# Ranking minibinder variants against an Actinomycetes SAF domain-containing protein

How can a small helical protein fit a surface that is partly greasy and partly charged? The target, a SAF domain-containing protein from Actinomycetes, offers strands rich in aliphatic side chains beside loops and helices bearing acidic and basic groups. A binder has to cover the nonpolar surface while compensating the polar groups that it shields from water.

Target sequence: MAAQDALGTDAGTTVAVVAARDVAPGAPVGDGDVTEVPLSDDHLPDQAILRAEDAIGKLPAGPLTRGEVLTEPRFAGMALAESLTGTADAHIVAVAPRDSGLTPMLRTGDVVDVLAPGPEAGSARPVANGARVVLADDDGVVLLALPPGAAATVASAGLDLPLTLVLSR

Starting binder, 79 residues: SRELRRRLRKVKVEKALLQVYINQAFEAKRRGLEDPDELEGRPLPDAKAIEKYIKRLKKRLREVDRLKKRLEREIARLQ

A model of the two together, with the target as the first chain:
């Protein structure tokens, strides 16, 4: 069947960016990981990335599959943080946990509590509860989405102290 | 080596945040209008200004990545 039989317009096309190969979560997108393809406007996802240079260096929150059209929420940023928290004012903070043993178990959307060393040796105190995991990168840094006040608290505590993450669910 | 490990942790955090800032700047450019709270305290009035800002962020990211690798080598040398 022809695509535009009824007073159809020629289908518009837009150049979009697709994964040229599989990309692991938390690994920065490289030059060879993406390519530009023309897509029908009918098949173009909302928030599609439209230029390869705009994808390079981004951190995918989950595995990218060869041929997948890349969209902004697939990567650490405002769109993903809003989706995870359900709020438009979510902030992303980064934590380099002292013990990265939990990091491989973390998935986008997991809920964690953030702890700092307590006043006694071996103790811990809460810094923030209910942070949403955006991603864990290949250096063991964990990106968290939080409301602005909690994000500021985590950022401040992490300036000089290693923080610990605990799965709260 | 304790000081070097502290510096490495901070550099890893900065690298991850730069990657987020770059993506957020692209999101702002795509929206064509939003300057959400003046990224890094600077207004970004149009697409060309946002592109120049992204170039500066990518340059900084390369610098930070080189520093990270230097610190990693230094730490490995001391072990």
């Amino acid at each position: 069947m022809a695509a535009q039989d009824a007073l159809g317009t020629d289908a518009g096309t837009t150049v979009a960016v697709v994964a040229a190969r599989d990309v692991a979560p938390g690994a920065p997108v490289g030059d060879g990981d993406v390519t530009e393809v023309p897509l029908s406007d009918d098949h173009l996802p909302d928030q599609a990335i439209l230029r390869a240079e705009d994808a390079i260096g981004k951190l995918p929150a989950g595995p990218l599959t060869r041929g997948e059209v890349l969209t902004e929420p697939r990567f650490a940023g405002m769109a993903l943080a809003e989706s995870l928290t359900g709020t438009a004012d979510a902030h992303i903070v980064a934590v380099a946990p002292r013990d990265s043993g939990l990091t491989p178990m973390l998935r986008t959307g997991d809920v964690v509590d953030v702890l700092a060393p307590g006043p006694e040796a071996g103790s811990a105190r809460p810094v923030a509860n209910g942070a949403r995991v955006v991603l864990a990168d290949d250096d063991g840094v964990v990106l968290l989405a939080l409301p602005p006040g909690a994000a500021a608290t985590v950022a401040s505590a992490g300036l000089d102290l290693p923080l610990t993450l605990v799965l709260s669910r | 080596s304790r000081e070097l490990r502290r510096r490495l942790r901070k550099v890893k955090v900065e690298k991850a945040l730069l990657q987020v800032y770059i993506n957020q700047a692209f999101e702002a450019k795509r929206r064509g209008l939003e300057d959400p709270d003046e990224l890094e305290g600077r207004p970004l009035p149009d697409a060309k200004a946002i592109e120049k800002y992204i170039k500066r962020l990518k340059k900084r990211l390369r610098e930070v990545d080189r520093l990270k690798k230097r610190l990693e080598r230094e730490i490995a040398r001391l072990q």

All structures and changes in binding described here come from computation, and none has been measured. Each round makes one or two substitutions in the parent, the best binder so far, and compares the result with it.

## Round 1: p.Leu17Gln and p.Asn23Ser

What happens when p.Leu17Gln and p.Asn23Ser enter the binder's first helix together?

Prediction: The variant scores far above the start and becomes the parent. Leu17 simply rests against target Ala94, whereas Gln17 keeps that contact and hydrogen-bonds to the backbone of target Ile92 and Ala94. Ser23 retains the asparagine's bond to the target Ala76 backbone but gives up its contacts with target Lys58. An amide suits an exposed strand backbone, although this round cannot apportion the credit.

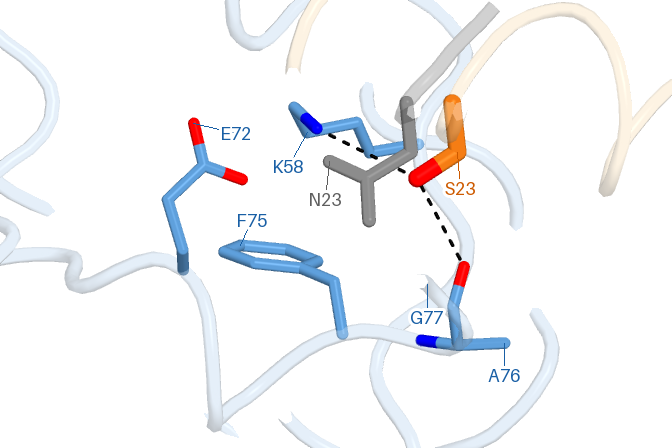
Binder p.Asn23Ser, with the old side chain gray, the new one orange, and target residues including Lys58 and Ala76 blue. Throughout, dashed lines are the polar contacts of just the one model drawn; some don't hold up in repeat predictions, and the text doesn't count them.

## Round 2: p.Phe26Asp and p.Glu34Arg

How does the binder respond to p.Phe26Asp in the first helix and p.Glu34Arg in a loop?

Prediction: Predicted affinity is essentially unchanged, and the parent stays. In this parent Phe26 only grazes target Ile56, so probably little is lost when Asp26 finds no lasting partner. Binder position 34 has no stable contact with the target in either form.

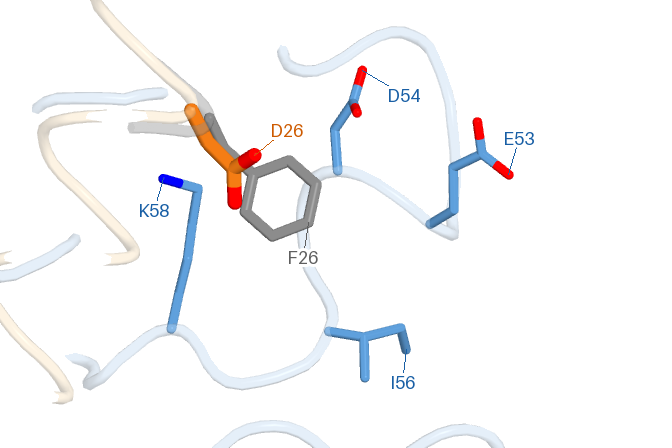
Binder p.Phe26Asp with target Glu53, Asp54, Ile56 and Lys58.

## Round 3: p.Phe26Ile

What does an aliphatic side chain do at the same position, as in p.Phe26Ile?

Prediction: Predicted affinity rises sharply, and Ile26 is carried forward. Where the ring only brushes the surface, isoleucine settles against target Asp54, Gly57 and Lys58. Nearby, binder Ser23 gains contact with target Lys58 and a hydrogen bond to the backbone of target Leu59. The compact, branched shape seems to help this stretch of helix seat itself.

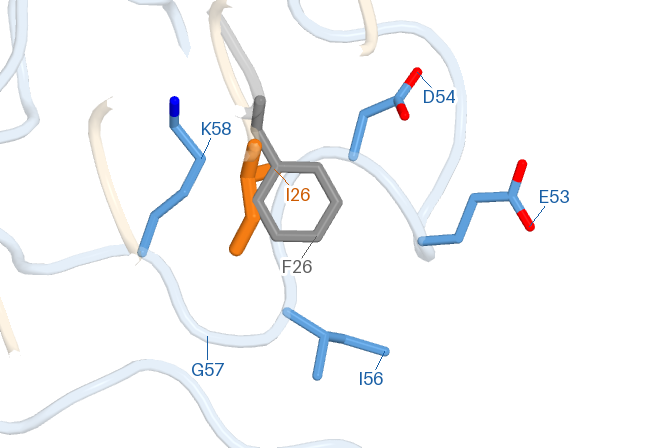
Binder p.Phe26Ile with target Asp54, Gly57 and Lys58.

## Round 4: p.Glu27Trp

What follows when p.Glu27Trp exchanges an acid in the first helix for a large aromatic group?

Prediction: The substitution is predicted to diminish binding greatly and is set aside. Glu27 hydrogen-bonds to the backbone of target Met78 and Ala79, which apparently outweighs its closeness to the similarly charged target Glu72. Trp27 touches Met78 but makes neither bond, and the binder shifts, losing contacts elsewhere along the helix.

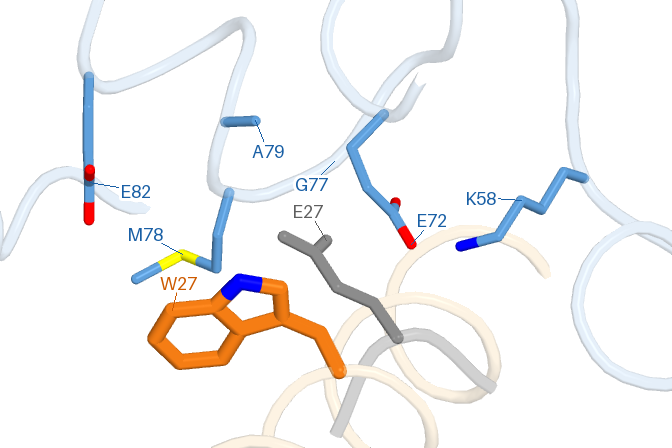
Binder p.Glu27Trp with target Glu72, Met78 and Ala79.

## Round 5: p.Ala16Val

How does p.Ala16Val fare where the first helix faces the target's strands?

Prediction: It scores below the parent, so Ala16 stays. Alanine contacts target Val141, and valine reaches target Ala94 and Leu143 as well. These added contacts do not explain the result, though tight space or valine's weaker preference for helices might.

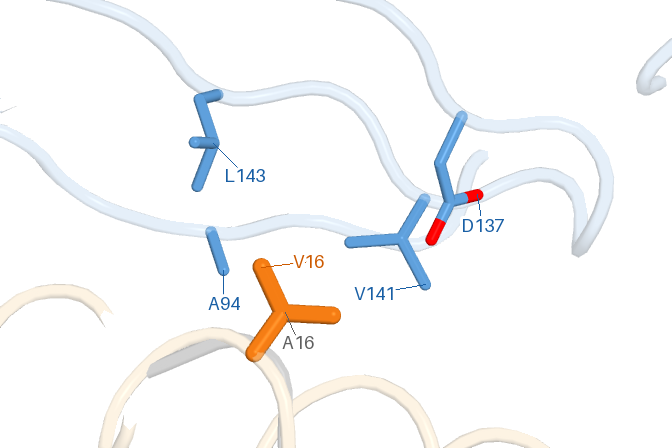
Binder p.Ala16Val with target Ala94, Val141 and Leu143.

## Round 6: p.Gln24Glu

What is the effect of adding a negative charge to the first helix through p.Gln24Glu?

Prediction: The variant scores about level with the parent and is not kept. Both side chains lie against target Gly77, suggesting that this contact depends more on their similar shape than on charge.

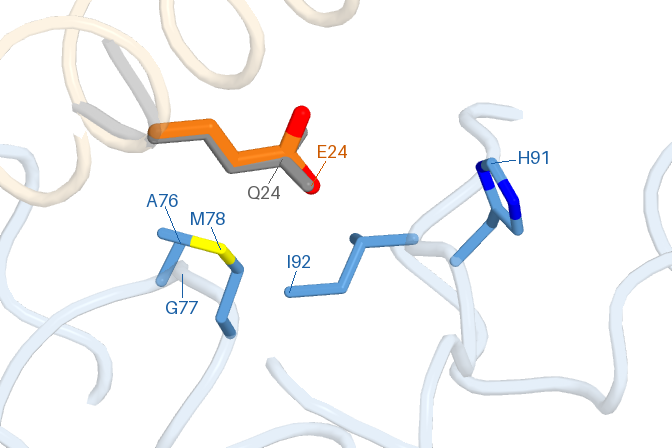
Binder p.Gln24Glu with target Ala76, Gly77 and Met78.

## Round 7: p.Lys12Arg

What comes of p.Lys12Arg, which trades one basic residue for another in the first helix?

Prediction: Predicted affinity holds steady, and Lys12 remains. Arginine preserves the lysine's packing against target Asp139 and adds a salt bridge to it. Surface ion pairs compete with water, which may be why this one brings no clear benefit.

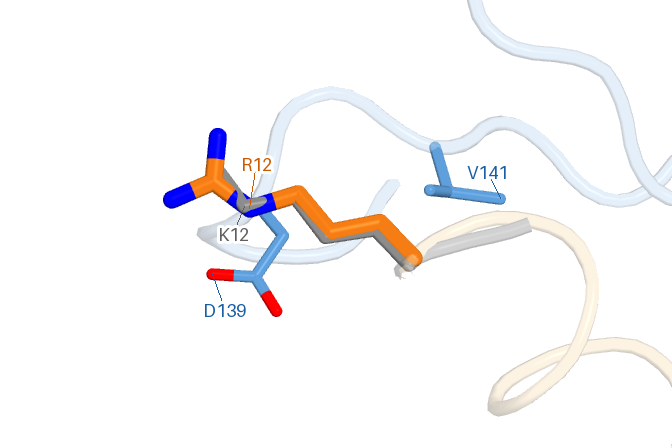
Binder p.Lys12Arg with target Asp139 and Val141.

## Round 8: p.Ile26Trp and p.Lys68Ile

What if p.Ile26Trp in the first helix accompanies p.Lys68Ile in the second?

Prediction: Predicted affinity is far lower, and neither substitution is kept. Trp26 merely skims target Glu53, Asp54 and Lys58, in place of the isoleucine's close fit. Ile68 loses the salt bridge that binder Lys68 makes to target Asp139. Either loss could matter, and their shares cannot be separated here.

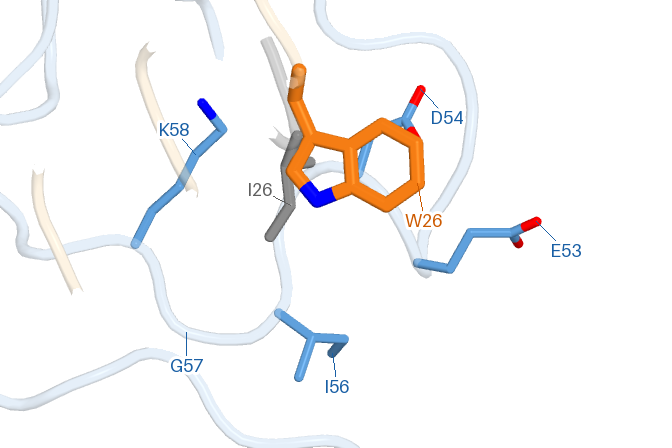
Binder p.Ile26Trp with target Glu53, Asp54 and Lys58.

## Round 9: p.Gln17Tyr

How does an aromatic ring compare with an amide beside the target strand, as in p.Gln17Tyr?

Prediction: Predicted affinity falls, so the parent stands. Tyrosine still lies against target Val93 and Ala94 and bonds to the Ala94 backbone, but the hydrogen bond to target Ile92 disappears. Binder Ser23 also loses its bond to target Leu59. Glutamine's amide, with separate donor and acceptor groups, probably matches the strand more fully.

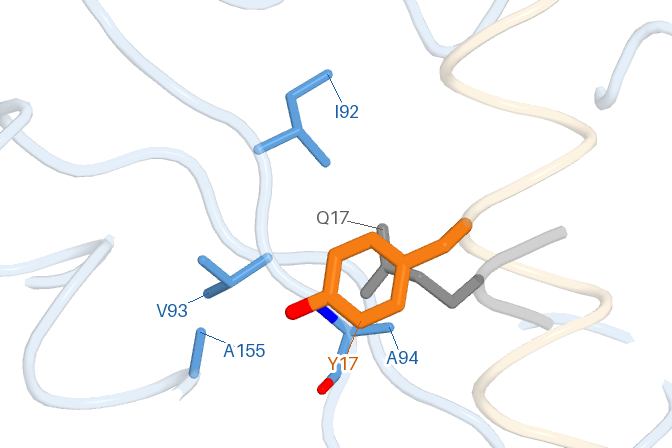
Binder p.Gln17Tyr with target Ile92, Val93 and Ala94.

## Round 10: p.Gln17Met and p.Lys68Asn

Where does a binder carrying both p.Gln17Met and p.Lys68Asn rank?

Prediction: It scores far below the parent and is dropped. Met17 covers target Ile92, Val93 and Ala94 but lacks the glutamine's backbone hydrogen bonds. The shorter, neutral Asn68 cannot replace the lysine's salt bridge to target Asp139. Polar links vanish at both sites, so neither substitution can take the blame alone.

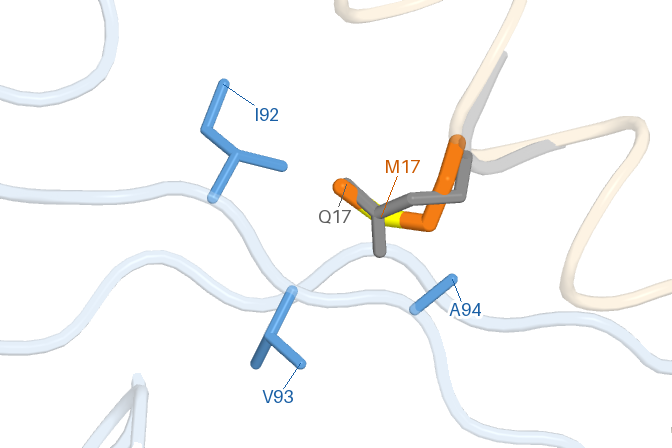
Binder p.Gln17Met with target Ile92, Val93 and Ala94.

## Round 11: p.Ile26Lys

What happens when p.Ile26Lys places a positive charge near target Glu53, Asp54 and Lys58?

Prediction: The change is predicted to diminish binding, and Ile26 stays. Lysine hydrogen-bonds to the backbone of target Glu53 and Ile56 and still contacts target Gly57 and Lys58. However, both this position and binder Arg30 stop packing against target Asp54. The new bonds may not repay that loss and the cost of restraining a flexible, charged chain.

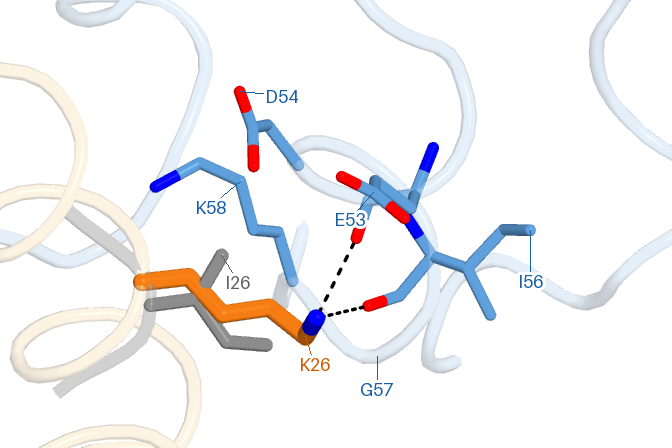
Binder p.Ile26Lys with target Glu53, Asp54, Ile56 and Lys58.

## Round 12: p.Ser23Tyr

How does the interface respond to the larger hydroxyl-bearing side chain of p.Ser23Tyr?

Prediction: Predicted affinity falls steeply, and Ser23 is retained. Tyrosine touches target Lys58, Glu72, Ala76 and Gly77 and hydrogen-bonds to that glutamate, but forfeits serine's bonds to the backbone of target Leu59 and Ala76. Binder Ala16, Gln19 and Gln24 also lose contacts, suggesting that the ring props the helix away from the surface.

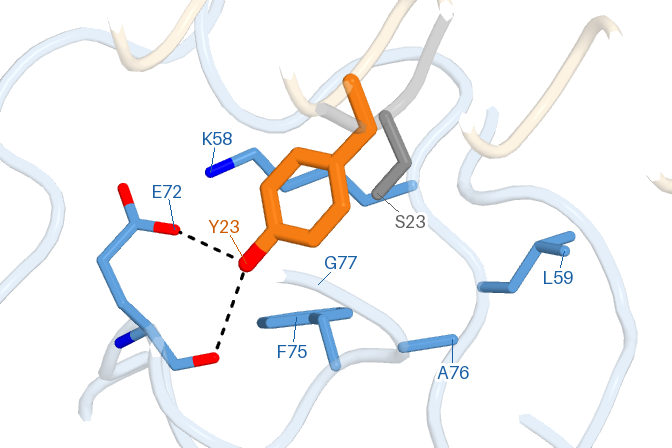
Binder p.Ser23Tyr with target Lys58, Leu59, Glu72 and Ala76.

## Round 13: p.Lys12Arg and p.Gln17Leu

What results from pairing p.Lys12Arg with p.Gln17Leu, a return to the starting leucine?

Prediction: Predicted affinity is lower, and the parent is unchanged. Arg12 again adds a salt bridge to target Asp139, while Leu17 keeps the packing against target Val93 and Ala94 without the backbone hydrogen bonds. Since p.Lys12Arg alone makes little difference, losing Gln17 is the likely cause.

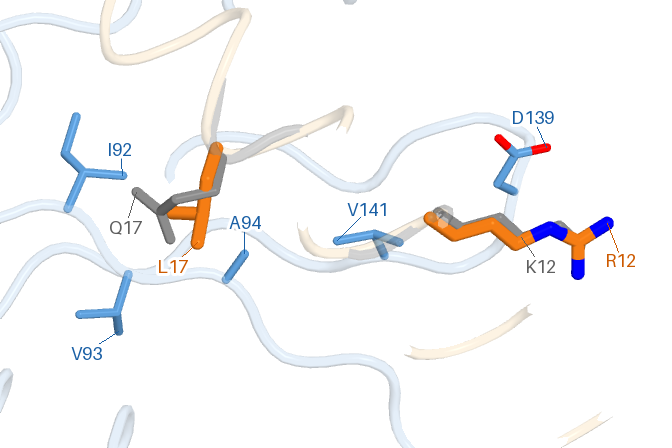
Binder p.Gln17Leu and p.Lys12Arg with target Ile92, Ala94 and Asp139.

## Round 14: p.Arg30Glu

What does the charge reversal p.Arg30Glu do near the end of the first helix?

Prediction: The two designs score about the same, and Arg30 stays. Arginine forms a salt bridge with target Glu72, whereas glutamate pairs with target Lys58, despite lying near the acidic target Asp54 and Glu72. This mixed patch appears to offer a partner for either charge.

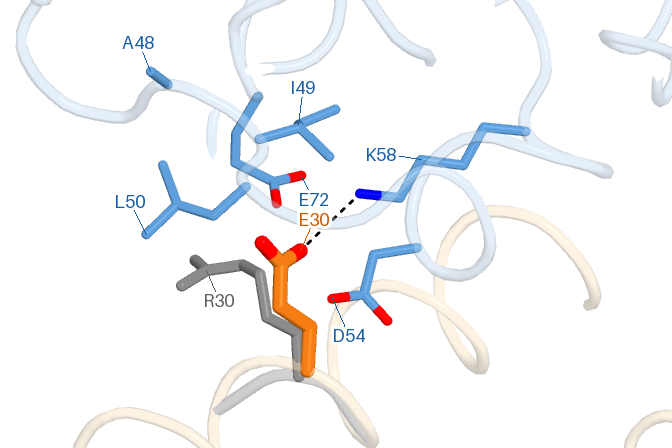
Binder p.Arg30Glu with target Asp54, Lys58 and Glu72.

## Round 15: p.Glu38Lys

How does a charge reversal in a binder loop, p.Glu38Lys, affect the ranking?

Prediction: Predicted affinity hardly moves, and the substitution is left out. Neither glutamate nor lysine makes lasting contact with the target here, consistent with a position outside the interface.

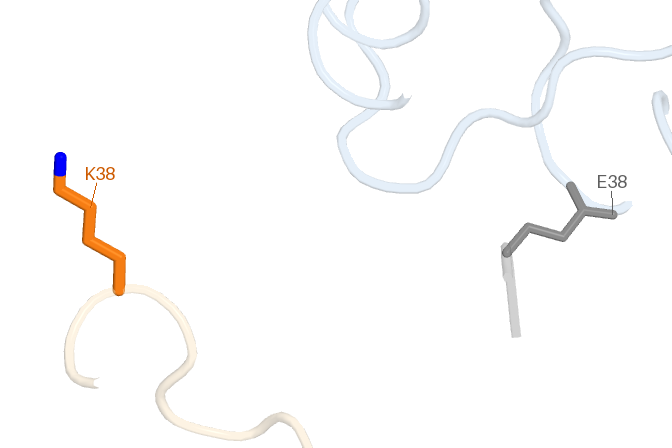
Binder p.Glu38Lys, with the old binder overlaid on the new pose and no target residue near enough to draw.

## Round 16: p.Asp35Ile

What happens when p.Asp35Ile puts a nonpolar residue in the strand following the binder's first helix?

Prediction: It is predicted to boost binding and is kept. Asp35 has no steady partner on the target, and Ile35 only brushes target Met78, but binder Leu33 now packs against that methionine. The benefit may therefore be indirect, with isoleucine helping to position the neighbouring loop.

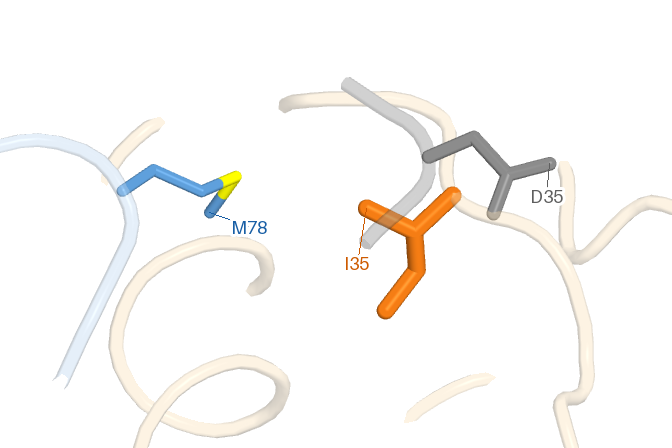
Binder p.Asp35Ile with target Met78.

## What does this target want from a binder?

The best design of the series carries p.Leu17Gln, p.Asn23Ser, p.Phe26Ile and p.Asp35Ile. It scores far above the start, and its interface is modelled with confidence.

Final sequence: SRELRRRLRKVKVEKAQLQVYISQAIEAKRRGLEIPDELEGRPLPDAKAIEKYIKRLKKRLREVDRLKKRLEREIARLQ

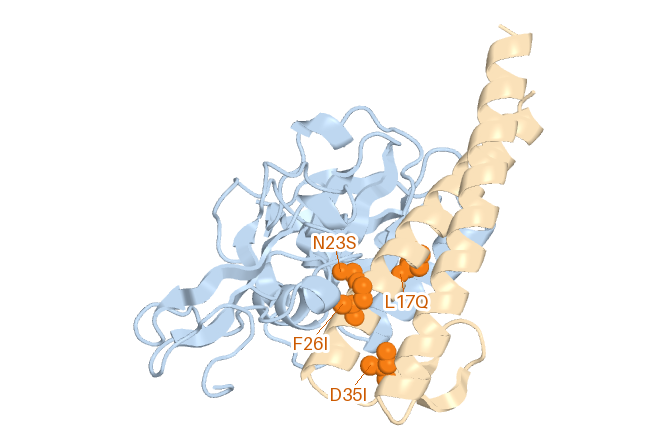
The final complex, with the target pale blue, the binder pale orange and side chains that differ from the start as orange spheres.

The predictions favor a helix whose polar side chains reach the target's backbone. That means an amide at binder position 17 for target Ile92 and Ala94, a small hydroxyl at 23 for target Leu59 and Ala76, and a carboxylate at 27 for target Met78 and Ala79.

Around these, they favor compact nonpolar residues, with alanine at binder position 16 and isoleucine at 26, plus isoleucine at 35 near target Met78. Binder Val13 and Val20 also cover the target's strands but are not varied. Binder Lys68 seems worth keeping for target Asp139, although it is only ever replaced alongside another substitution. Binder positions 12, 24, 30 and 38 tolerate the alternatives tried.

The predictions argue against large aromatic groups at binder positions 23, 26 and 27, valine at 16, lysine at 26, and trading the backbone hydrogen bonds of Gln17 for packing alone.